# Exploring a minibinder for a Papaver phosphotransfer protein

The target is the histidine-containing phosphotransfer protein from Papaver.

Target sequence: MNIPAVESYVQTIKGSSTTIGSQSITLACNEFCRASERNNIAGCHKALLQLIREFYHTKDVFKKIIELERKIIHLATKTHA

Starting minibinder: MSALREIRAELVEVLTATHRSLREKIIERAEQIVEPAEEGGDDDELEEAIEEYEEFRQAREMIISLLMLMLIMMKIAVDGGGEEEEEEEEQ

Predicted starting complex, target first:
Amino acid sequence: MNIPAVESYVQTIKGSSTTIGSQSITLACNEFCRASERNNIAGCHKALLQLIREFYHTKDVFKKIIELERKIIHLATKTHA
Amino acid sequence: MSALREIRAELVEVLTATHRSLREKIIERAEQIVEPAEEGGDDDELEEAIEEYEEFRQAREMIISLLMLMLIMMKIAVDGGGEEEEEEEEQ
Repeated sequence: MNIPAVESYVQTIKGSSTTIGSQSITLACNEFCRASERNNIAGCHKALLQLIREFYHTKDVFKKIIELERKIIHLATKTHA
Repeated sequence: MSALREIRAELVEVLTATHRSLREKIIERAEQIVEPAEEGGDDDELEEAIEEYEEFRQAREMIISLLMLMLIMMKIAVDGGGEEEEEEEEQ
């Protein structure tokens, strides 16, 4: 594991997840940082697996959100006052 | 309840899985479309709200794509550090 590179990507993921409001991804990123500060390599691996799981869950939630948003836009362009 | 209001209600329900700040922004912008469309608001204002909403949605899609890319790069950095053997995957 290239800890400096992984930490750099985790920091970027954290910033982007905060922007889209994904608390679960942000928390997993924070767990990685805490484990890294403590030199807890097993904790780092665990946090990264959690980060991957939380990302895919968040992606699924956002897919639903985007689908509903497209429906709203479609109906609004068809609806007249 | 109209179809638009039903879909907005479903959207609000799904948004409970997101952080409050994002949820509030999405709902606010959705209301800027739903209310004028249902109540007969200004067509020009409705069209502007739709364009702004599309830009907001596209920006969120781009952020998700960037997150996916960063996740992939992170996984390569994990494996490239000599952890590749970990996923001999069943060999």

All structures and binding effects here are computed rather than measured, so they may be mistaken.

## Design 1

Problem: How do binder mutations V34→I, I64→K and G82→V affect the starting design, our first reference?

Solution: Together they are predicted to be severely damaging, leaving no reliable binding pose. Lysine puts a charge where I64 meets target F62, a plausible but unisolated cause. V34 only grazes the target, and G82 makes no lasting contact.

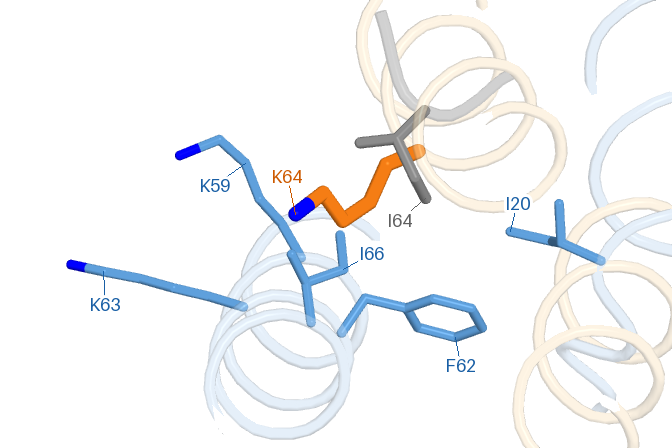
Binder I64→K overlaid on the reference pose near target I20, F62 and I66, with the old side chain gray, the new orange and target residues blue. The close-ups each come from a single predicted structure, whose polar contacts are dashed; some don't hold up in repeat predictions, and the text doesn't count them.

## Design 2

Problem: What does M73→W do in the binder's third helix?

Solution: It comes out far behind in the prediction, with no dependable placement. M73 rests against target Y9, where rigid, bulky tryptophan may not fit.

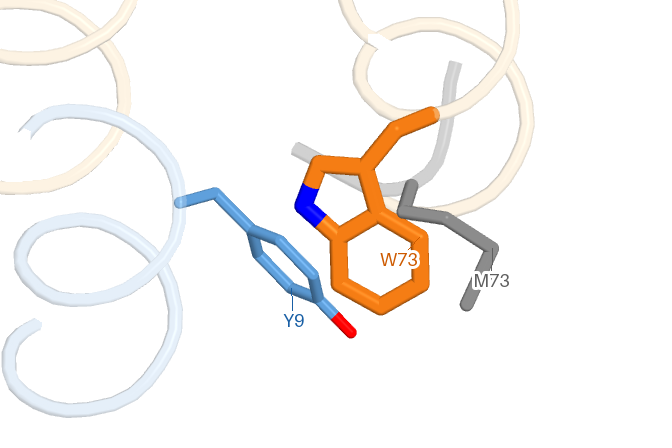
Binder M73→W overlaid on the reference pose beside target Y9.

## Design 3

Problem: What happens with A37→L and I64→T?

Solution: The pair is computed to be strongly unfavorable, and the pose becomes uncertain. Leucine might crowd target A76, which A37 touches, or polar threonine might cover target F62 poorly.

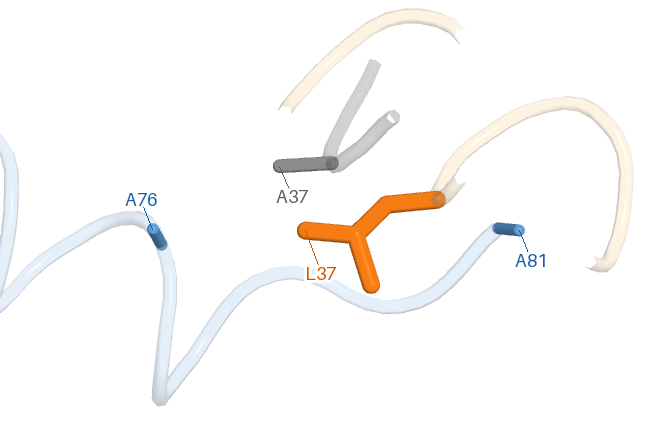
Binder A37→L overlaid on the reference pose near target A76 and A81.

## Design 4

Problem: How do L4→F, A17→K and L67→F fare?

Solution: They fall far behind in the prediction, without a trustworthy pose. Originally, L4 meets target I72, L75 and A76, A17 meets target V61, and L67 meets target I13, S16, I20 and F55. Any of these enlargements could disturb the fit.

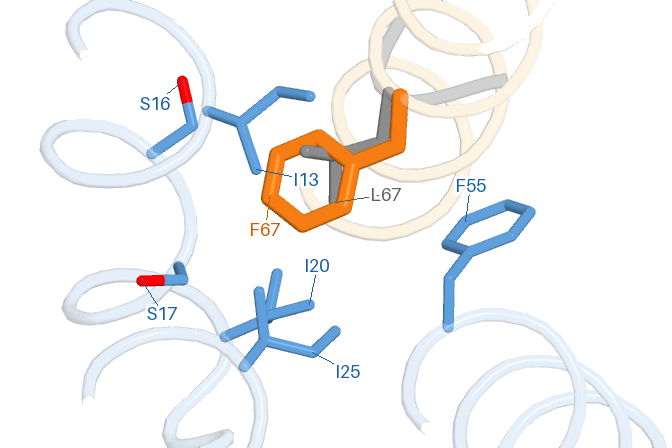
Binder L67→F among target I13, S16, I20 and F55.

## Design 5

Problem: What follows from L22→V and Y53→F, in the second and third helices?

Solution: The pair is predicted to be advantageous and enters the reference. V22 keeps target I20 and trades F62 for G21. F53 loses the hydrogen bond to target E69, still lies against E69 and I73, and adds I72. That bond appears dispensable, though neither mutation can be credited alone.

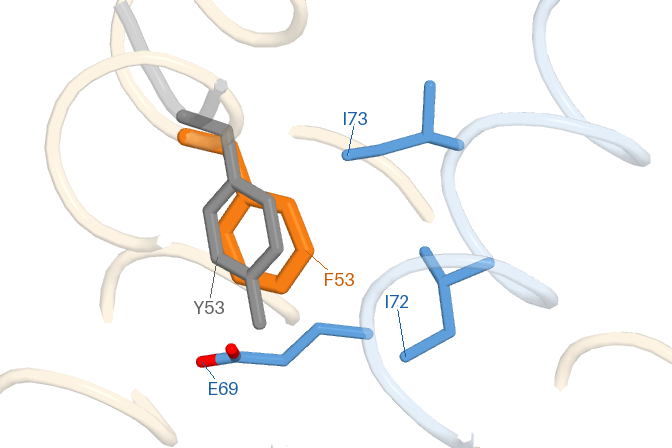
Binder Y53→F beside target E69, I72 and I73.

## Design 6

Problem: Does L66→F in the third helix matter?

Solution: It is computed to be favorable and is kept. Leucine only brushes target S16, whereas phenylalanine settles against target T12, suggesting that the ring reaches otherwise unused surface.

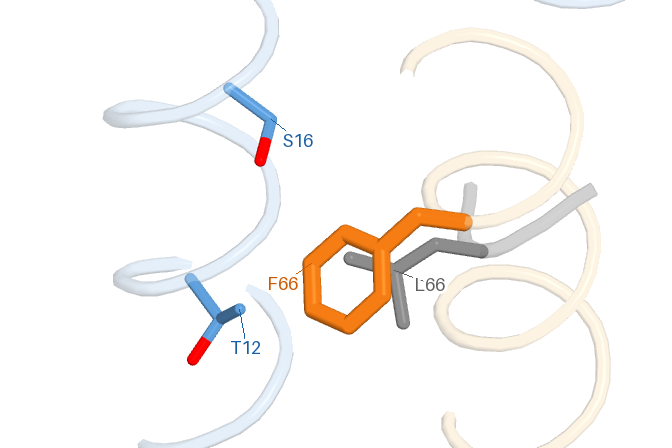
Binder L66→F near target T12 and S16.

## Design 7

Problem: What comes of introducing a charge with I63→E?

Solution: It is predicted to be tolerated, without a gain, so the reference stays. Glutamate retains contact with target S16, T19 and I20 and hydrogen-bonds to S16. The bond may just offset the cost of shielding a charge from water.

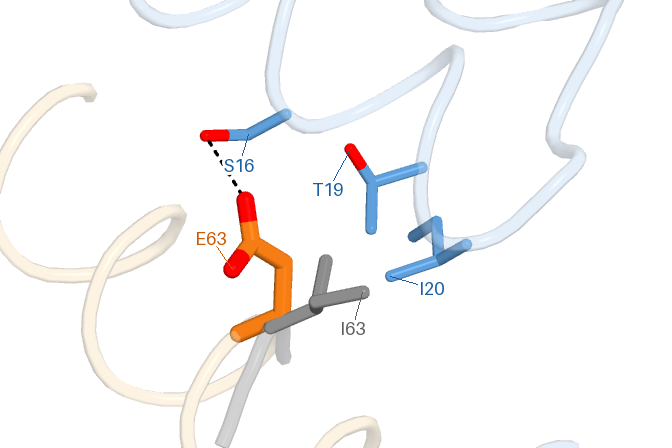
Binder I63→E against target S16, T19 and I20.

## Design 8

Problem: How does the shorter, polar side chain of M70→N compare?

Solution: It comes out ahead in the prediction and is carried forward. Asparagine keeps target T12 and I13 but leaves Y9. Nearby, binder L67 gains target S17, and binder L71 exchanges target Y56 for I13 and L51. The smaller residue may let the helix seat better.

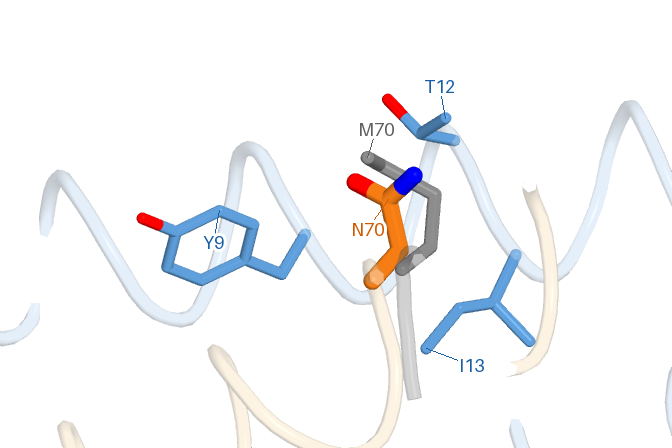
Binder M70→N near target Y9, T12 and I13.

## Design 9

Problem: What do R57→L, G81→D and Q91→N change?

Solution: The prediction is about level, and none is kept. Leucine preserves contact with target I66, E69 and R70 while removing a like charge near R70. Losses elsewhere, including binder I50 against target A76, may cancel that relief. Both tail positions remain largely unengaged.

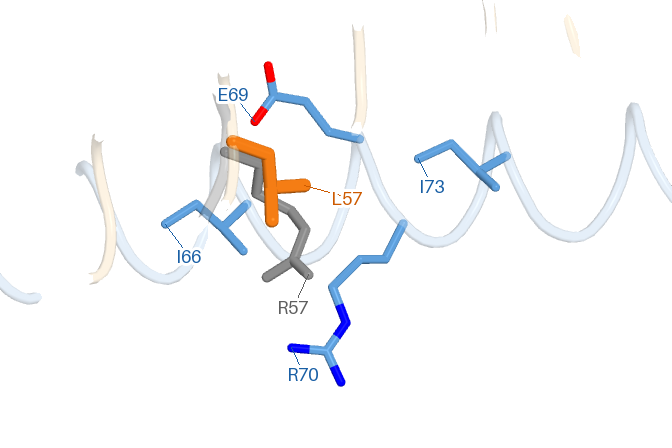
Binder R57→L beside target I66, E69 and R70.

## Design 10

Problem: What is the effect of M74→L, late in the third helix?

Solution: It is computed to be neutral and is not adopted. Leucine occupies much the same hydrophobic pocket, at target Y9, V10, I13, F32 and L48, trading L51 for V6. Binder A77 loses its backbone hydrogen bond to target N2.

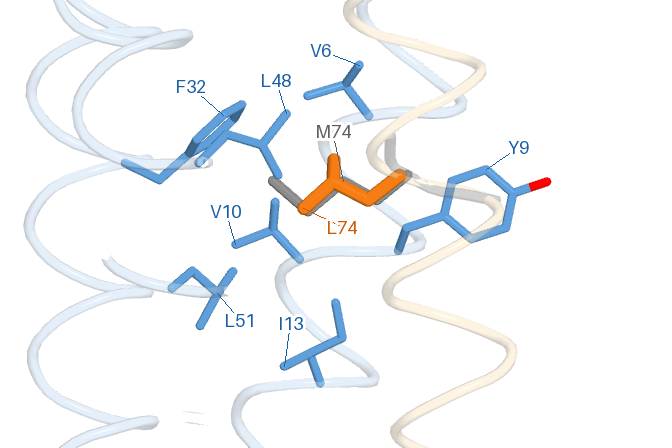
Binder M74→L among target V6, F32, L48 and L51.

## Design 11

Problem: How does L4→F in the first helix fare alone?

Solution: It is predicted to be highly damaging. The ring keeps target L75 but exchanges I72 for A76. Binder F53 also loses target I72, and binder L11 loses target E69, suggesting that the bulk disturbs neighboring helices.

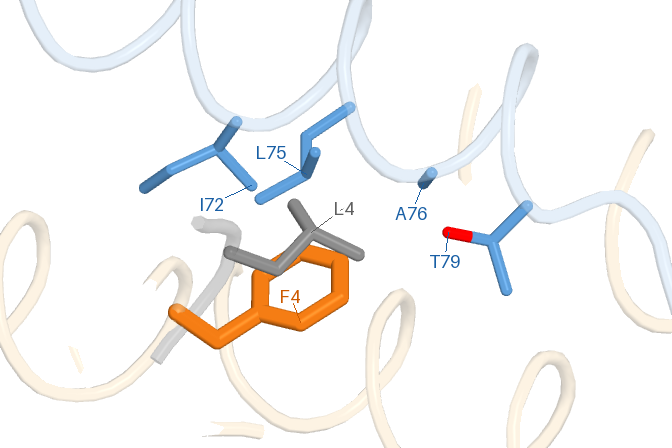
Binder L4→F near target I72, L75 and A76.

## Design 12

Problem: What results from F53→D, R60→G and A77→L?

Solution: This design lands far behind in the prediction. Aspartate replaces aromatic packing with a like charge near target E69, while glycine removes the salt bridge to that residue and may loosen the helix. L77 touches target A5, V6 and Y9 but lacks the backbone bond to N2. Each could contribute.

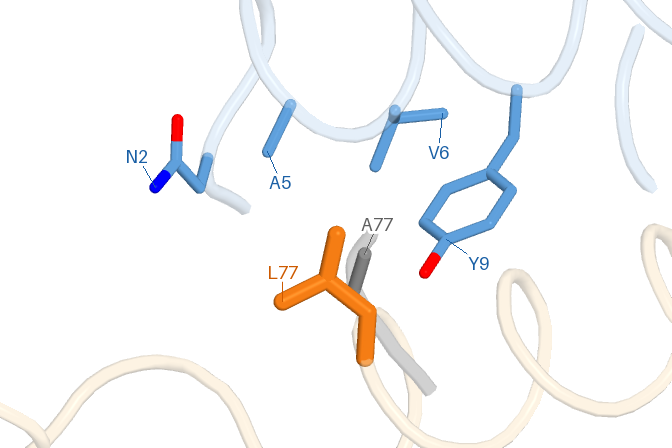
Binder A77→L beside target N2, A5, V6 and Y9.

## Design 13

Problem: What about A3→S with L67→F?

Solution: The combination is computed to be very unfavorable. Position 3 still only skims target L75. F67 adds target I20 and I25, but binder H19 loses its backbone hydrogen bond to target G21, and binder I63 loses target S16. The ring may wedge its neighbors away.

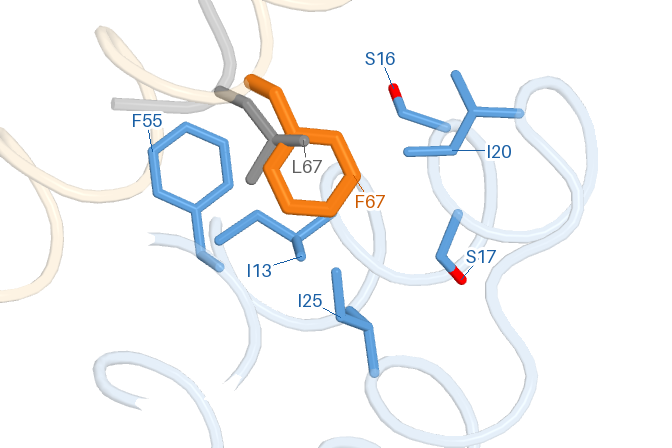
Binder L67→F among target I13, I20, I25 and F55.

## Design 14

Problem: How does the first helix respond to L4→Y and I7→W?

Solution: These mutations are predicted to be severely damaging. Y4 has no lasting target contact, and W7 keeps target I72 but loses L68 and K71. Large aromatics seem poorly matched to this helix-to-helix fit.

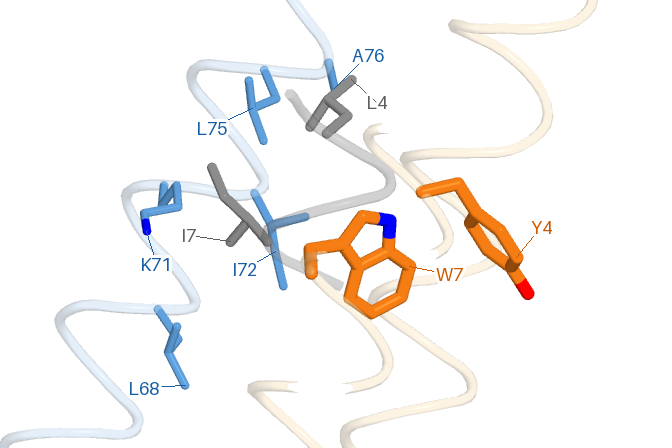
Binder L4→Y and I7→W near target L68, K71, I72 and L75.

## Design 15

Problem: What happens when I63→E accompanies I64→F and E88→L?

Solution: The design comes out ahead in the prediction and becomes the reference. E63 again hydrogen-bonds to target S16, while F64 keeps target I20 and F62 and adds F55 and K59. Since I63→E was neutral earlier and L88 makes no stable contact, broader aromatic packing is the likeliest explanation, although I64→F is never tested alone.

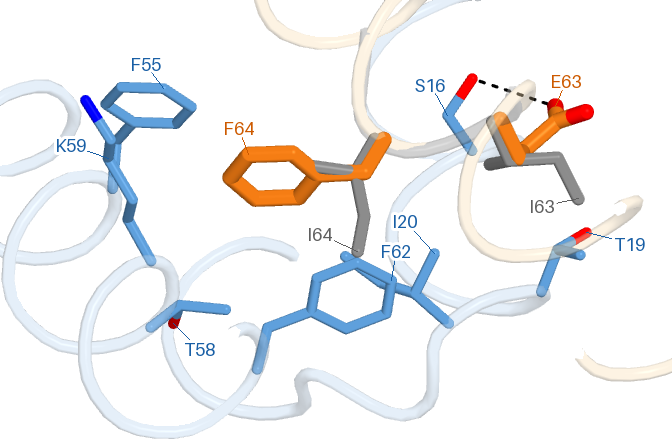
Binder I63→E and I64→F against target S16, I20, F55, K59 and F62.

## Design 16

Problem: Where do T18→L, R57→L and Q91→N leave the design?

Solution: They are predicted to be tolerated but bring no gain and are dropped. Loop residue 18 switches from target G21 to I65, L57 keeps arginine's packing partners, and N91 stays unengaged. Binder H19 loses target Q23, so gains and losses may balance.

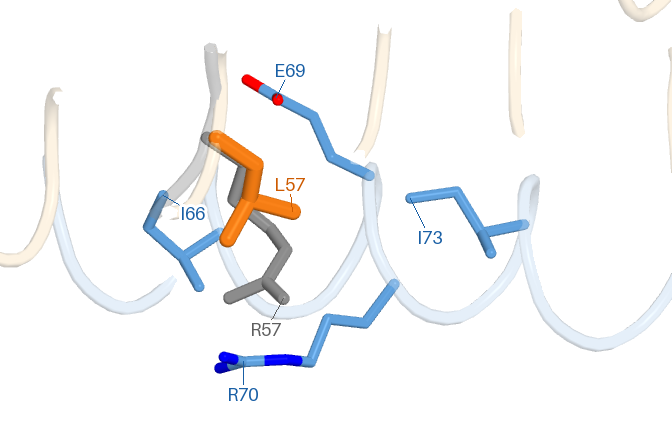
Binder R57→L near target I66, E69 and R70.

## Design 17

Problem: How does M74→L behave in the current reference?

Solution: Again the prediction is about even, and methionine stays. Leucine holds the pocket except for target L51, and binder A77 loses its bond to target N2. Either hydrophobic side chain seems to serve.

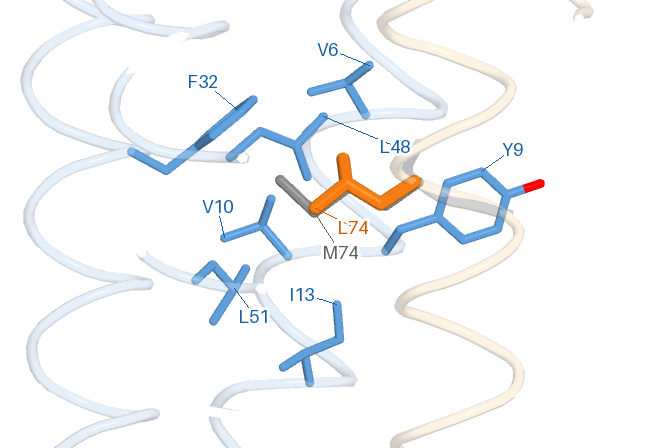
Binder M74→L among target Y9, I13, F32 and L51.

## Design 18

Problem: What is the result of A17→T, L46→E and M74→E?

Solution: The set is computed to be strongly unfavorable, with no credible pose. A17 is peripheral, L46 leans on target H80, and M74 fills the hydrophobic pocket. Burying glutamate there is a likely cause, but the other mutations may contribute.

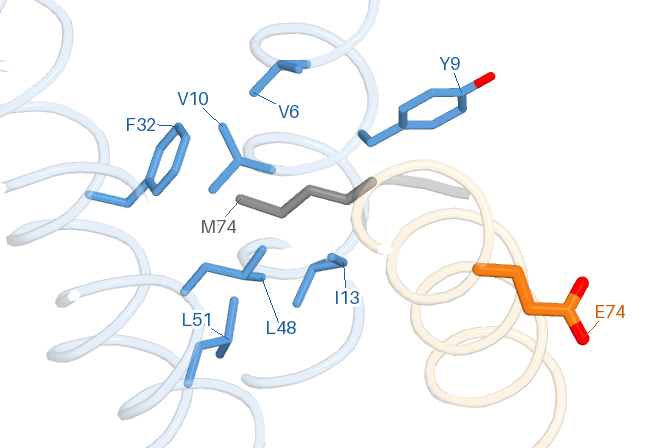
Binder M74→E overlaid on the reference pose among target V10, I13, F32 and L48.

## What the target wants

Design 15 is the best overall, far ahead of the start in the prediction. It carries L22→V, Y53→F, I63→E, I64→F, L66→F, M70→N and E88→L.

Final sequence: MSALREIRAELVEVLTATHRSVREKIIERAEQIVEPAEEGGDDDELEEAIEEFEEFRQAREMEFSFLMLNLIMMKIAVDGGGEEEEELEEQ

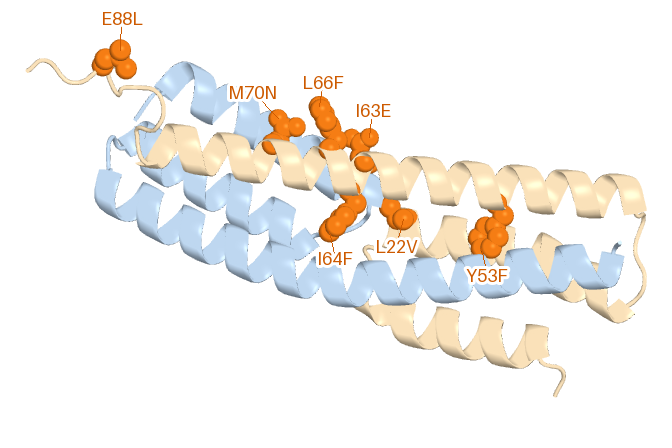
The final complex, with the target pale blue, the binder pale orange and mutated side chains as orange spheres.

The predictions favor a largely hydrophobic third helix on the binder: phenylalanines at 53, 64 and 66, leucine at 67, and methionine or leucine at 74. Polar residues suit selected sites, with N70 beside target T12, E63 bonding to target S16, and R60 pairing with target E69. On the first helix, aliphatic L4 and I7 suit the surface around target I72.

The predictions disfavor phenylalanine at binder position 4 and tryptophan at 73. Combined mutations suggest, less firmly, avoiding aromatics at 7 and 67, lysine or threonine at 64, and acidic residues at 53 and 74.